# A Nanobody on a Glutaredoxin-Domain Protein: Reading an Interface One Side Chain at a Time

## The starting design and how it sits

The target is a glutaredoxin domain-containing protein from Candidatus Marinimicrobia. Glutaredoxins are small proteins that typically carry out thiol-disulfide redox chemistry.

Target sequence: MKHLEIYTAEWCAVCLALKKMLEHEKIPYTEIDVTKKDNYKEFLYEKTGYWGTPGIVLDDKPLRGGFPELARLIHQGYFREKKED

The binder is a nanobody, a single antibody domain that reaches its target mainly through three loops, CDR1, CDR2 and CDR3.

Starting design: QVQLQESGGGLVQAGGSLRLSCAASERDLSLYFIGWFRQGPGKEREFAAAIFWYVGVTYYADSVKGRFTISRDNDKNTVYLQMNSLKPDDTAVYYCAADSLYTLNGDDFLKDFAYWGQGTQVTVSS

Residues are numbered sequentially along each chain, not by an antibody scheme. Every structure and every verdict on binding here is computed, and no experiment stands behind them.

In the starting model, the nanobody lies across two helical stretches of the target. The first runs from A13 to E25 and the second from F67 to H75. CDR2 covers the first stretch: F52 rests on A17 and M21, Y54 reaches M21 and hydrogen-bonds to E25, V55 lies against K20 and H24, and V57 sits on L16 and K20. Y59 touches A13 and L16, and its side chain hydrogen-bonds to the backbone of A13 and A17. From CDR1, F33 meets A17 and L31 meets A71. CDR3 spans both stretches, with L101 on F67 and P68, Y102 on P68, L104 on V14, and F109 on A13 and V14.

Each step below makes one or more replacements in the current lead, the best design so far. Try to guess each outcome from the chemistry before reading on.

## The first helix: Y59 and F33

Step 1 is Y59L, in CDR2. The variant is predicted to bind much more weakly, so the start remains the current lead. Y59 touches A13 and L16 and hydrogen-bonds to the backbone of A13 and A17; with L59, the model finds no placement it can trust. Leucine is nonpolar and cannot make those hydrogen bonds, which probably matters here.

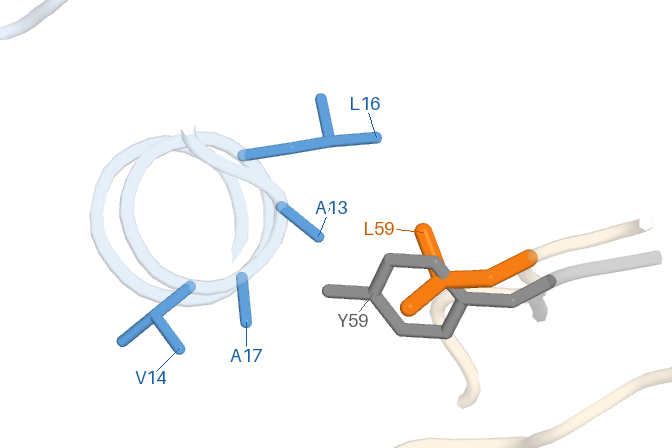
Close-up of Y59L, with the old side chain in gray, the new one in orange, and target residues A13, V14, L16 and A17 in blue. Each close-up shows one of several predicted models, with close polar atoms joined by dashes; the description keeps to bonds found in a majority of the models.

Step 2 is F33Y, in CDR1. This replacement is predicted to diminish binding greatly, and the current lead stays as it is. F33 rests against A17, whereas Y33 only grazes V14 and A17. The likely reason is that tyrosine brings a polar hydroxyl to a spot where the neighboring side chains are small and nonpolar.

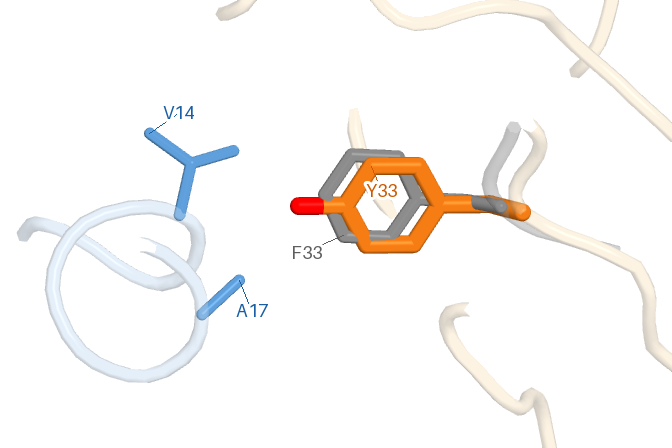
Close-up of F33Y with target residues V14 and A17.

## Around the first helix: CDR3 and CDR2

Step 3 is D99V, in CDR3. It is predicted to boost binding, and the variant becomes the current lead. Neither D99 nor V99 has a steady contact with the target, so position 99 does not explain the gain directly. The changes appear elsewhere: the binder's D107 now lies against C12 and forms backbone-to-backbone hydrogen bonds with A13 and V14, while Y59 gives up its bond to the backbone of A17. Removing a charge from CDR3 may help the loop settle, but that is only an inference.

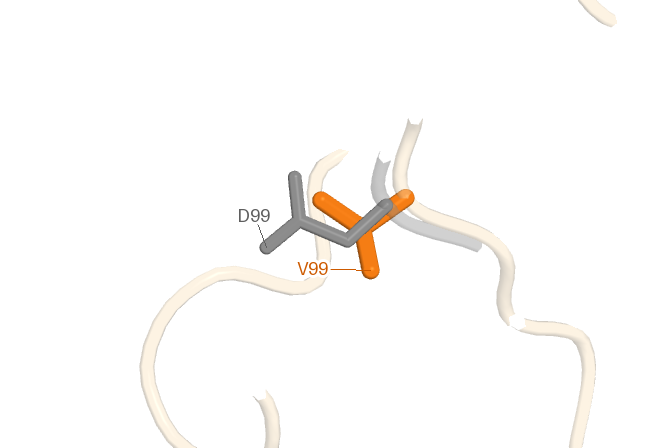
Close-up of D99V, where no target residue is close enough to be drawn.

Step 4 returns to CDR2 with Y59R. Predicted binding is again much weaker, and the current lead is kept. Y59 still touches A13 and hydrogen-bonds to its backbone, but R59 leaves the model without a reliable placement. Arginine can form hydrogen bonds, so that ability alone is evidently not enough; its charge and lack of an aromatic ring may suit this nonpolar patch poorly.

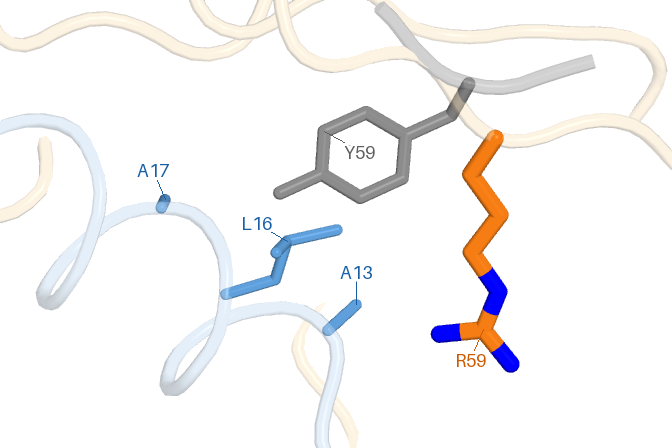
Close-up of Y59R with target residues A13, L16 and A17.

Step 5 combines three replacements: L31K in CDR1, V55G in CDR2 and D107I in CDR3. Together they are predicted to diminish binding severely, and the current lead stands. Beforehand, L31 covers A71, V55 lies on K20 and H24, and D107 touches C12, bonds to the backbone of A13 and V14 through its own backbone, and hydrogen-bonds to T53. Afterwards, none of the three can be placed with confidence. Glycine has no side chain to offer K20 and H24, which may contribute, but nothing here separates the three effects.

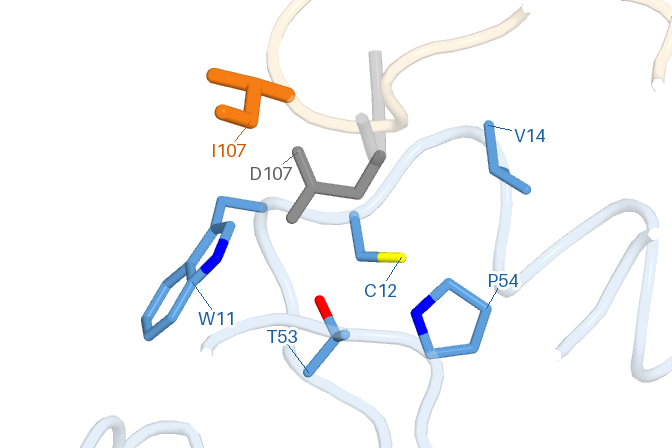
Close-up of D107I, laid onto the earlier design's pose, with target residues W11, C12, V14, T53 and P54.

Step 6 is V55H, in CDR2. The variant is predicted to bind more weakly, so the current lead does not change. V55 lies against K20 and H24. H55 leaves H24, keeps K20, adds A17 and M21, and hydrogen-bonds to the backbone of A17. On paper that looks like a richer set of contacts, so the contacts do not explain the loss. A larger, more polar ring may simply suit the spot less well than compact valine.

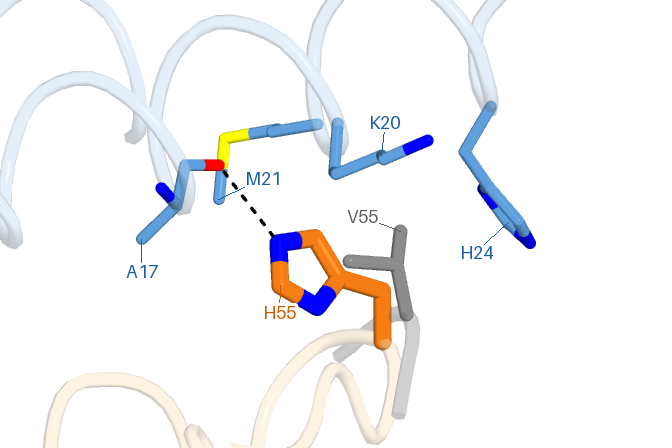
Close-up of V55H with target residues A17, K20, M21 and H24.

Step 7 brings together D28L in CDR1 with Y54S and Y59F in CDR2. The trio is predicted to bind much more weakly, and the current lead carries on. D28 merely brushes H75, and L28 has no steady contact. Y54 gives up M21 and its bond to E25, since S54 reaches neither. F59 still lies on A13 but loses the hydrogen bond to its backbone. D107 also loses C12 and its backbone bonds to A13 and V14. Serine is probably too small to replace tyrosine, though the blame cannot be divided among the three.

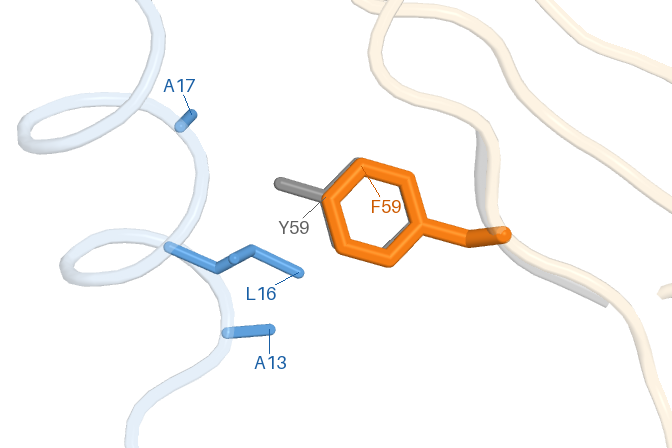
Close-up of Y59F with target residues A13, L16 and A17.

## The second helix: CDR3 positions 101 and 102

Step 8 is Y102D, in CDR3. Predicted binding is about the same, so the current lead keeps its tyrosine. Y102 lies on P68 and R72; D102 gives up P68 and forms a salt bridge with R72. The attraction between opposite charges plausibly makes up for the lost packing.

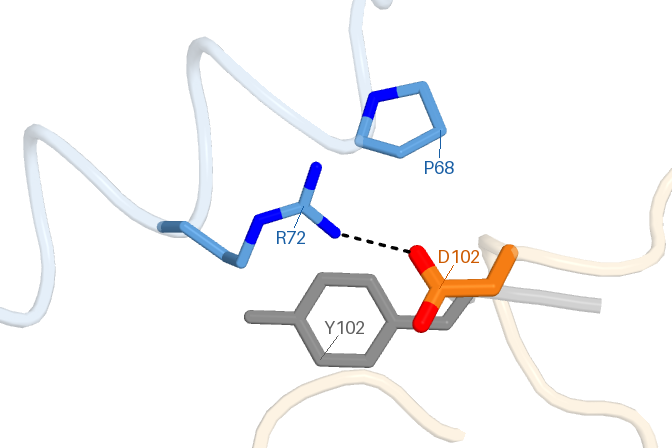
Close-up of Y102D with target residues P68 and R72.

Step 9 is L101V, next door. The replacement is predicted to boost binding, and the variant is the new current lead. L101 touches F67 and P68, while the shorter V101 keeps only F67. Its neighbors make up ground: L31 now reaches H75, L104 reaches F67, and Y59 regains its bond to the backbone of A17, although Y102 drops P68. A smaller side chain may give the surrounding residues room to settle.

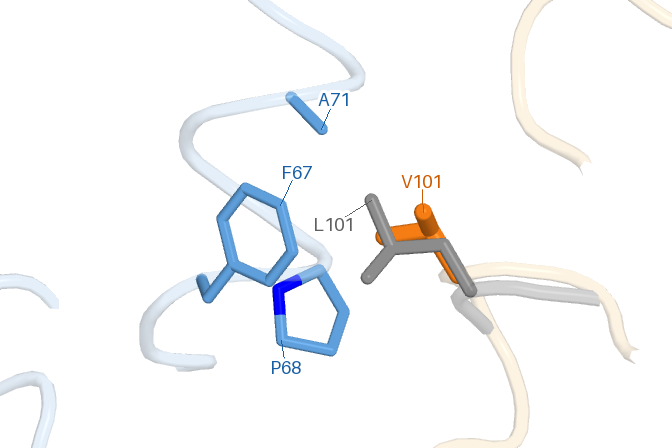
Close-up of L101V with target residues F67, P68 and A71.

Step 10 joins Y54N in CDR2 with G106W and F109M in CDR3. The combination is predicted to diminish binding severely, and the current lead is retained. Y54 lies on M21 and bonds to E25, G106 skims V14 and T53, and F109 covers A13 and V14. None of the replacements can be placed reliably. Tryptophan is far bulkier than glycine and may not fit, but the three changes cannot be told apart.

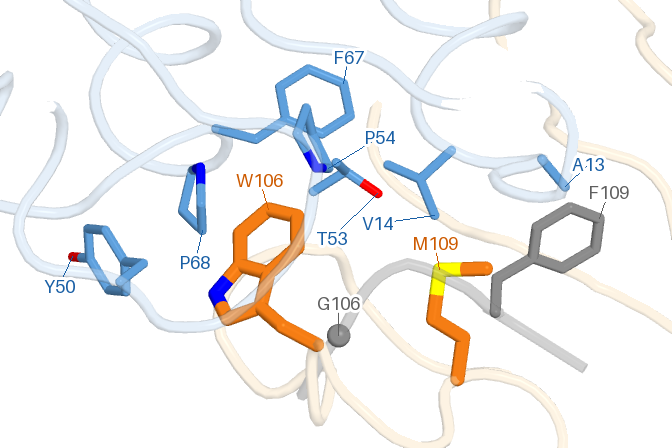
Close-up of G106W and F109M with target residues A13, V14, Y50, T53, P54, F67 and P68.

Step 11 is V101I. It is predicted to bind more weakly, and V101 stays in the current lead. I101 keeps F67 and recovers P68, yet the surroundings rearrange. F33 gains V14, F52 trades M21 for F67, Y102 trades R72 for P68, and L104 loses F67. As with leucine, the extra bulk may disturb the neighbors more than the added contact helps.

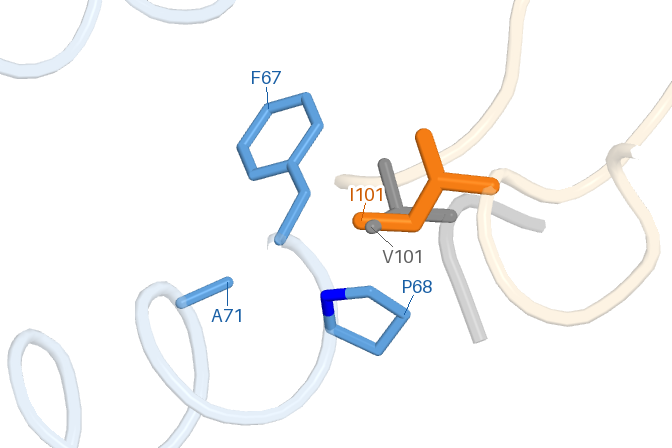
Close-up of V101I with target residues F67, P68 and A71.

## The flanks: L31 and L104

Step 12 is L31Y, in CDR1. No real change in binding is predicted, so the current lead keeps L31. Y31 holds on to A71 and H75 and adds M21, while Y102 gains A71. Against that, Y59 loses L16, and D107 loses a hydrogen bond to W11. The larger aromatic ring reaches further, but the gains and losses seem to balance.

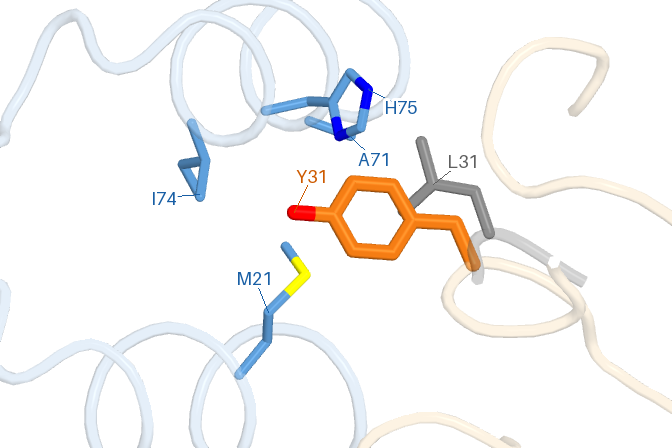
Close-up of L31Y with target residues M21, A71, I74 and H75.

Step 13 is L104T, in CDR3. The variant is predicted to bind more weakly, and the current lead is unchanged. T104 still touches F67. Elsewhere, D107 gains G52 and a bond to the backbone of T53 but loses W11, while Y59 loses L16 and its bond to the backbone of A17. Threonine is smaller and more polar than leucine, so it probably makes a poorer partner for F67.

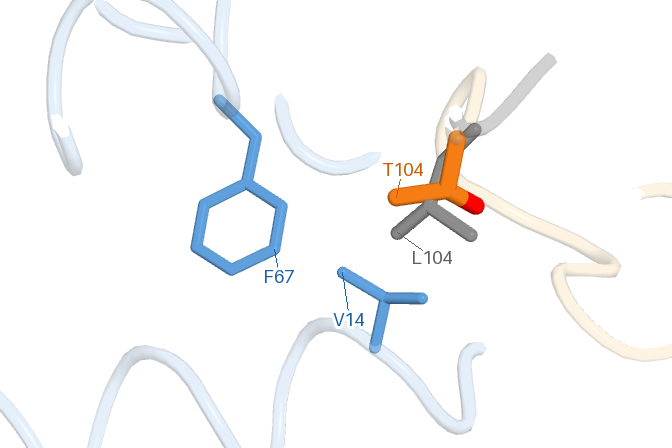
Close-up of L104T with target residues V14 and F67.

## Charge beside R72, and the CDR2 face again

Step 14 combines I34M in CDR1 with Y102D and T103D in CDR3. The set is predicted to boost binding, and it becomes the current lead. Positions 34 and 103 have no steady target contact before or after. D102 replaces the packing of Y102 on R72 with a salt bridge, and L31 now touches R72 as well. Extra negative charge near R72 may help. Y102D alone made little difference on an earlier lead, however, so the source of the gain remains open.

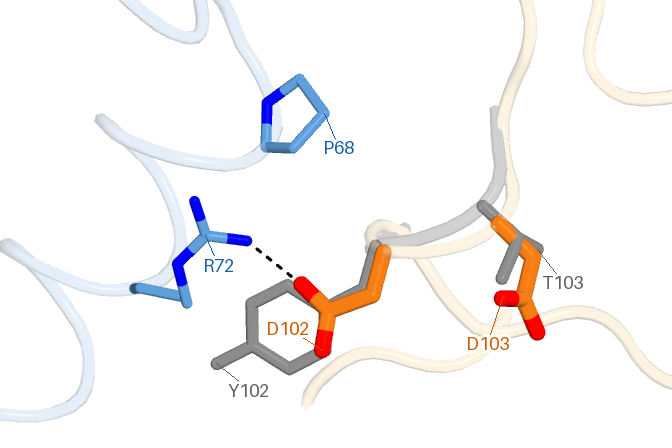
Close-up of Y102D and T103D with target residues P68 and R72.

Step 15 pairs Y54R and Y59F in CDR2 with V101L in CDR3. Much weaker binding is predicted, so the current lead holds. Y54 touches M21, E25 and H75 and hydrogen-bonds to E25; R54 keeps only E25, through a salt bridge. F59 still covers A13 and L16 but loses the bond to the backbone of A13. L101 adds P68, and L104 adds V14, while L31 loses R72 and H75 and F52 loses M21. One salt bridge apparently does not offset the combined losses, and no single replacement can be blamed.

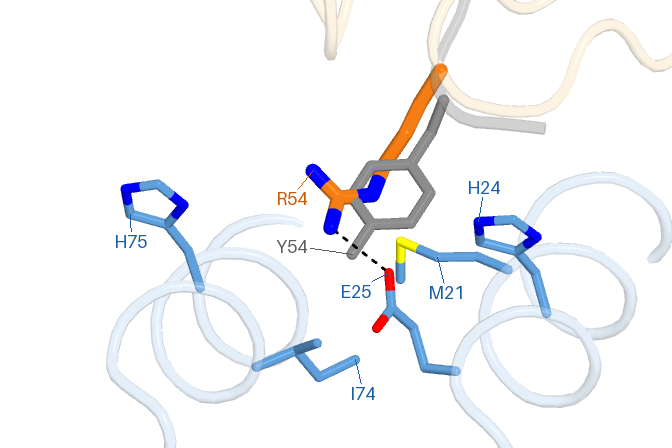
Close-up of Y54R with target residues M21, H24, E25, I74 and H75.

Step 16 brings Y54H and V57W in CDR2 together with D108I in CDR3. The trio is predicted to diminish binding severely, leaving the current lead in place. Y54 has the contacts just described, V57 lies on L16 and K20, and D108 only brushes V14. No dependable placement emerges for any of the three. Tryptophan is much larger than valine and may crowd the helix, but the effects remain entangled.

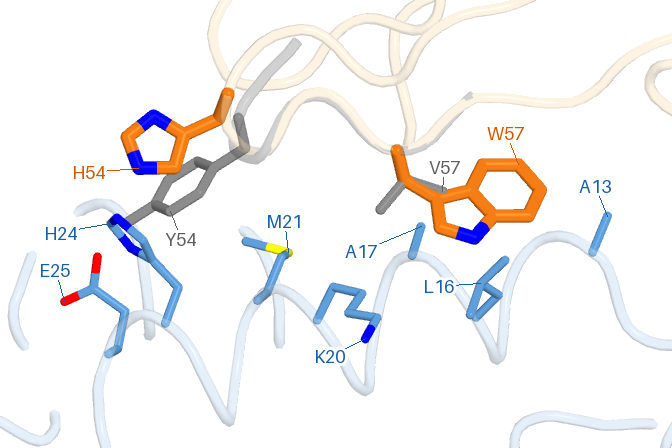
Close-up of V57W and Y54H, laid onto the earlier design's pose, with target residues A13, L16, A17, K20, M21, H24 and E25.

Step 17 combines D28E in CDR1, Y59N in CDR2 and D108H in CDR3. Predicted binding is much weaker, and the current lead is not replaced. D28 hydrogen-bonds to H75, but E28 does not reach it. N59 only skims A13 and L16 and loses the bond to the backbone of A13. H108 has no steady contact. F33 gains F67 and V55 gains M21, yet D107 loses its backbone bond with V14. Asparagine is polar but lacks tyrosine's aromatic ring, a likely part of the loss.

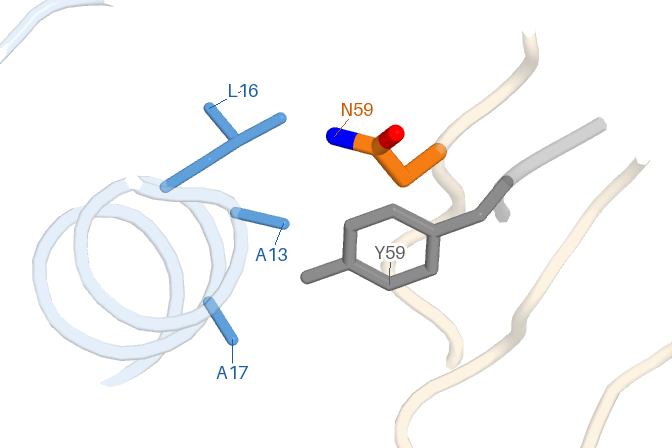
Close-up of Y59N with target residues A13, L16 and A17.

## The whole interface

The best design overall is the lead from step 14, which carries D99V, L101V, I34M, Y102D and T103D. It is predicted to bind far more tightly than the start, and its modelled interface is a confident one.

Final design: QVQLQESGGGLVQAGGSLRLSCAASERDLSLYFMGWFRQGPGKEREFAAAIFWYVGVTYYADSVKGRFTISRDNDKNTVYLQMNSLKPDDTAVYYCAAVSVDDLNGDDFLKDFAYWGQGTQVTVSS

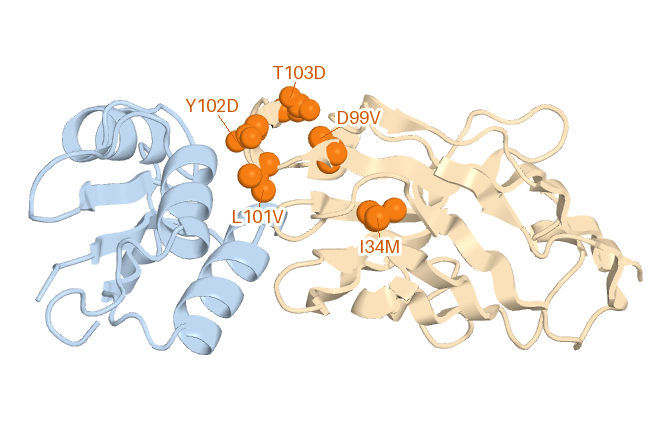
The whole final complex, with the target in pale blue, the binder in pale orange, and the side chains that differ from the start as orange spheres.

## What this target wants from a binder

The predictions favor a mostly nonpolar, partly aromatic surface laid over the two helical stretches, with a few well-placed polar contacts.

Y59 is the clearest anchor. It combines an aromatic ring against A13 and L16 with a hydrogen bond to the backbone of A13. Leucine and arginine each fail there alone; phenylalanine and asparagine fail only in company. F33 is best left as phenylalanine beside A17, since even tyrosine is predicted to cost a great deal.

At 55, compact valine is favored over histidine. At 101, valine is favored over leucine and isoleucine, even though both of those reach more of the target. More contact is not always better. Leucine at 104 suits F67 better than threonine does, while position 31 accepts leucine or tyrosine about equally.

Beside R72, an acidic residue at 102 is at least as good as tyrosine. Whether D103 or M34 adds anything is unresolved. V99 helps without touching the target, a reminder that residues outside the contact surface can matter.

Other lessons are more tentative because the replacements came in groups. Keeping Y54 near M21 and E25 looks wise, as does keeping V57 on L16 and K20, F109 on A13 and V14, and D107 beside C12 and T53. Large side chains at 57 and 106 are best treated with caution, as are several simultaneous changes to residues that already hold the target.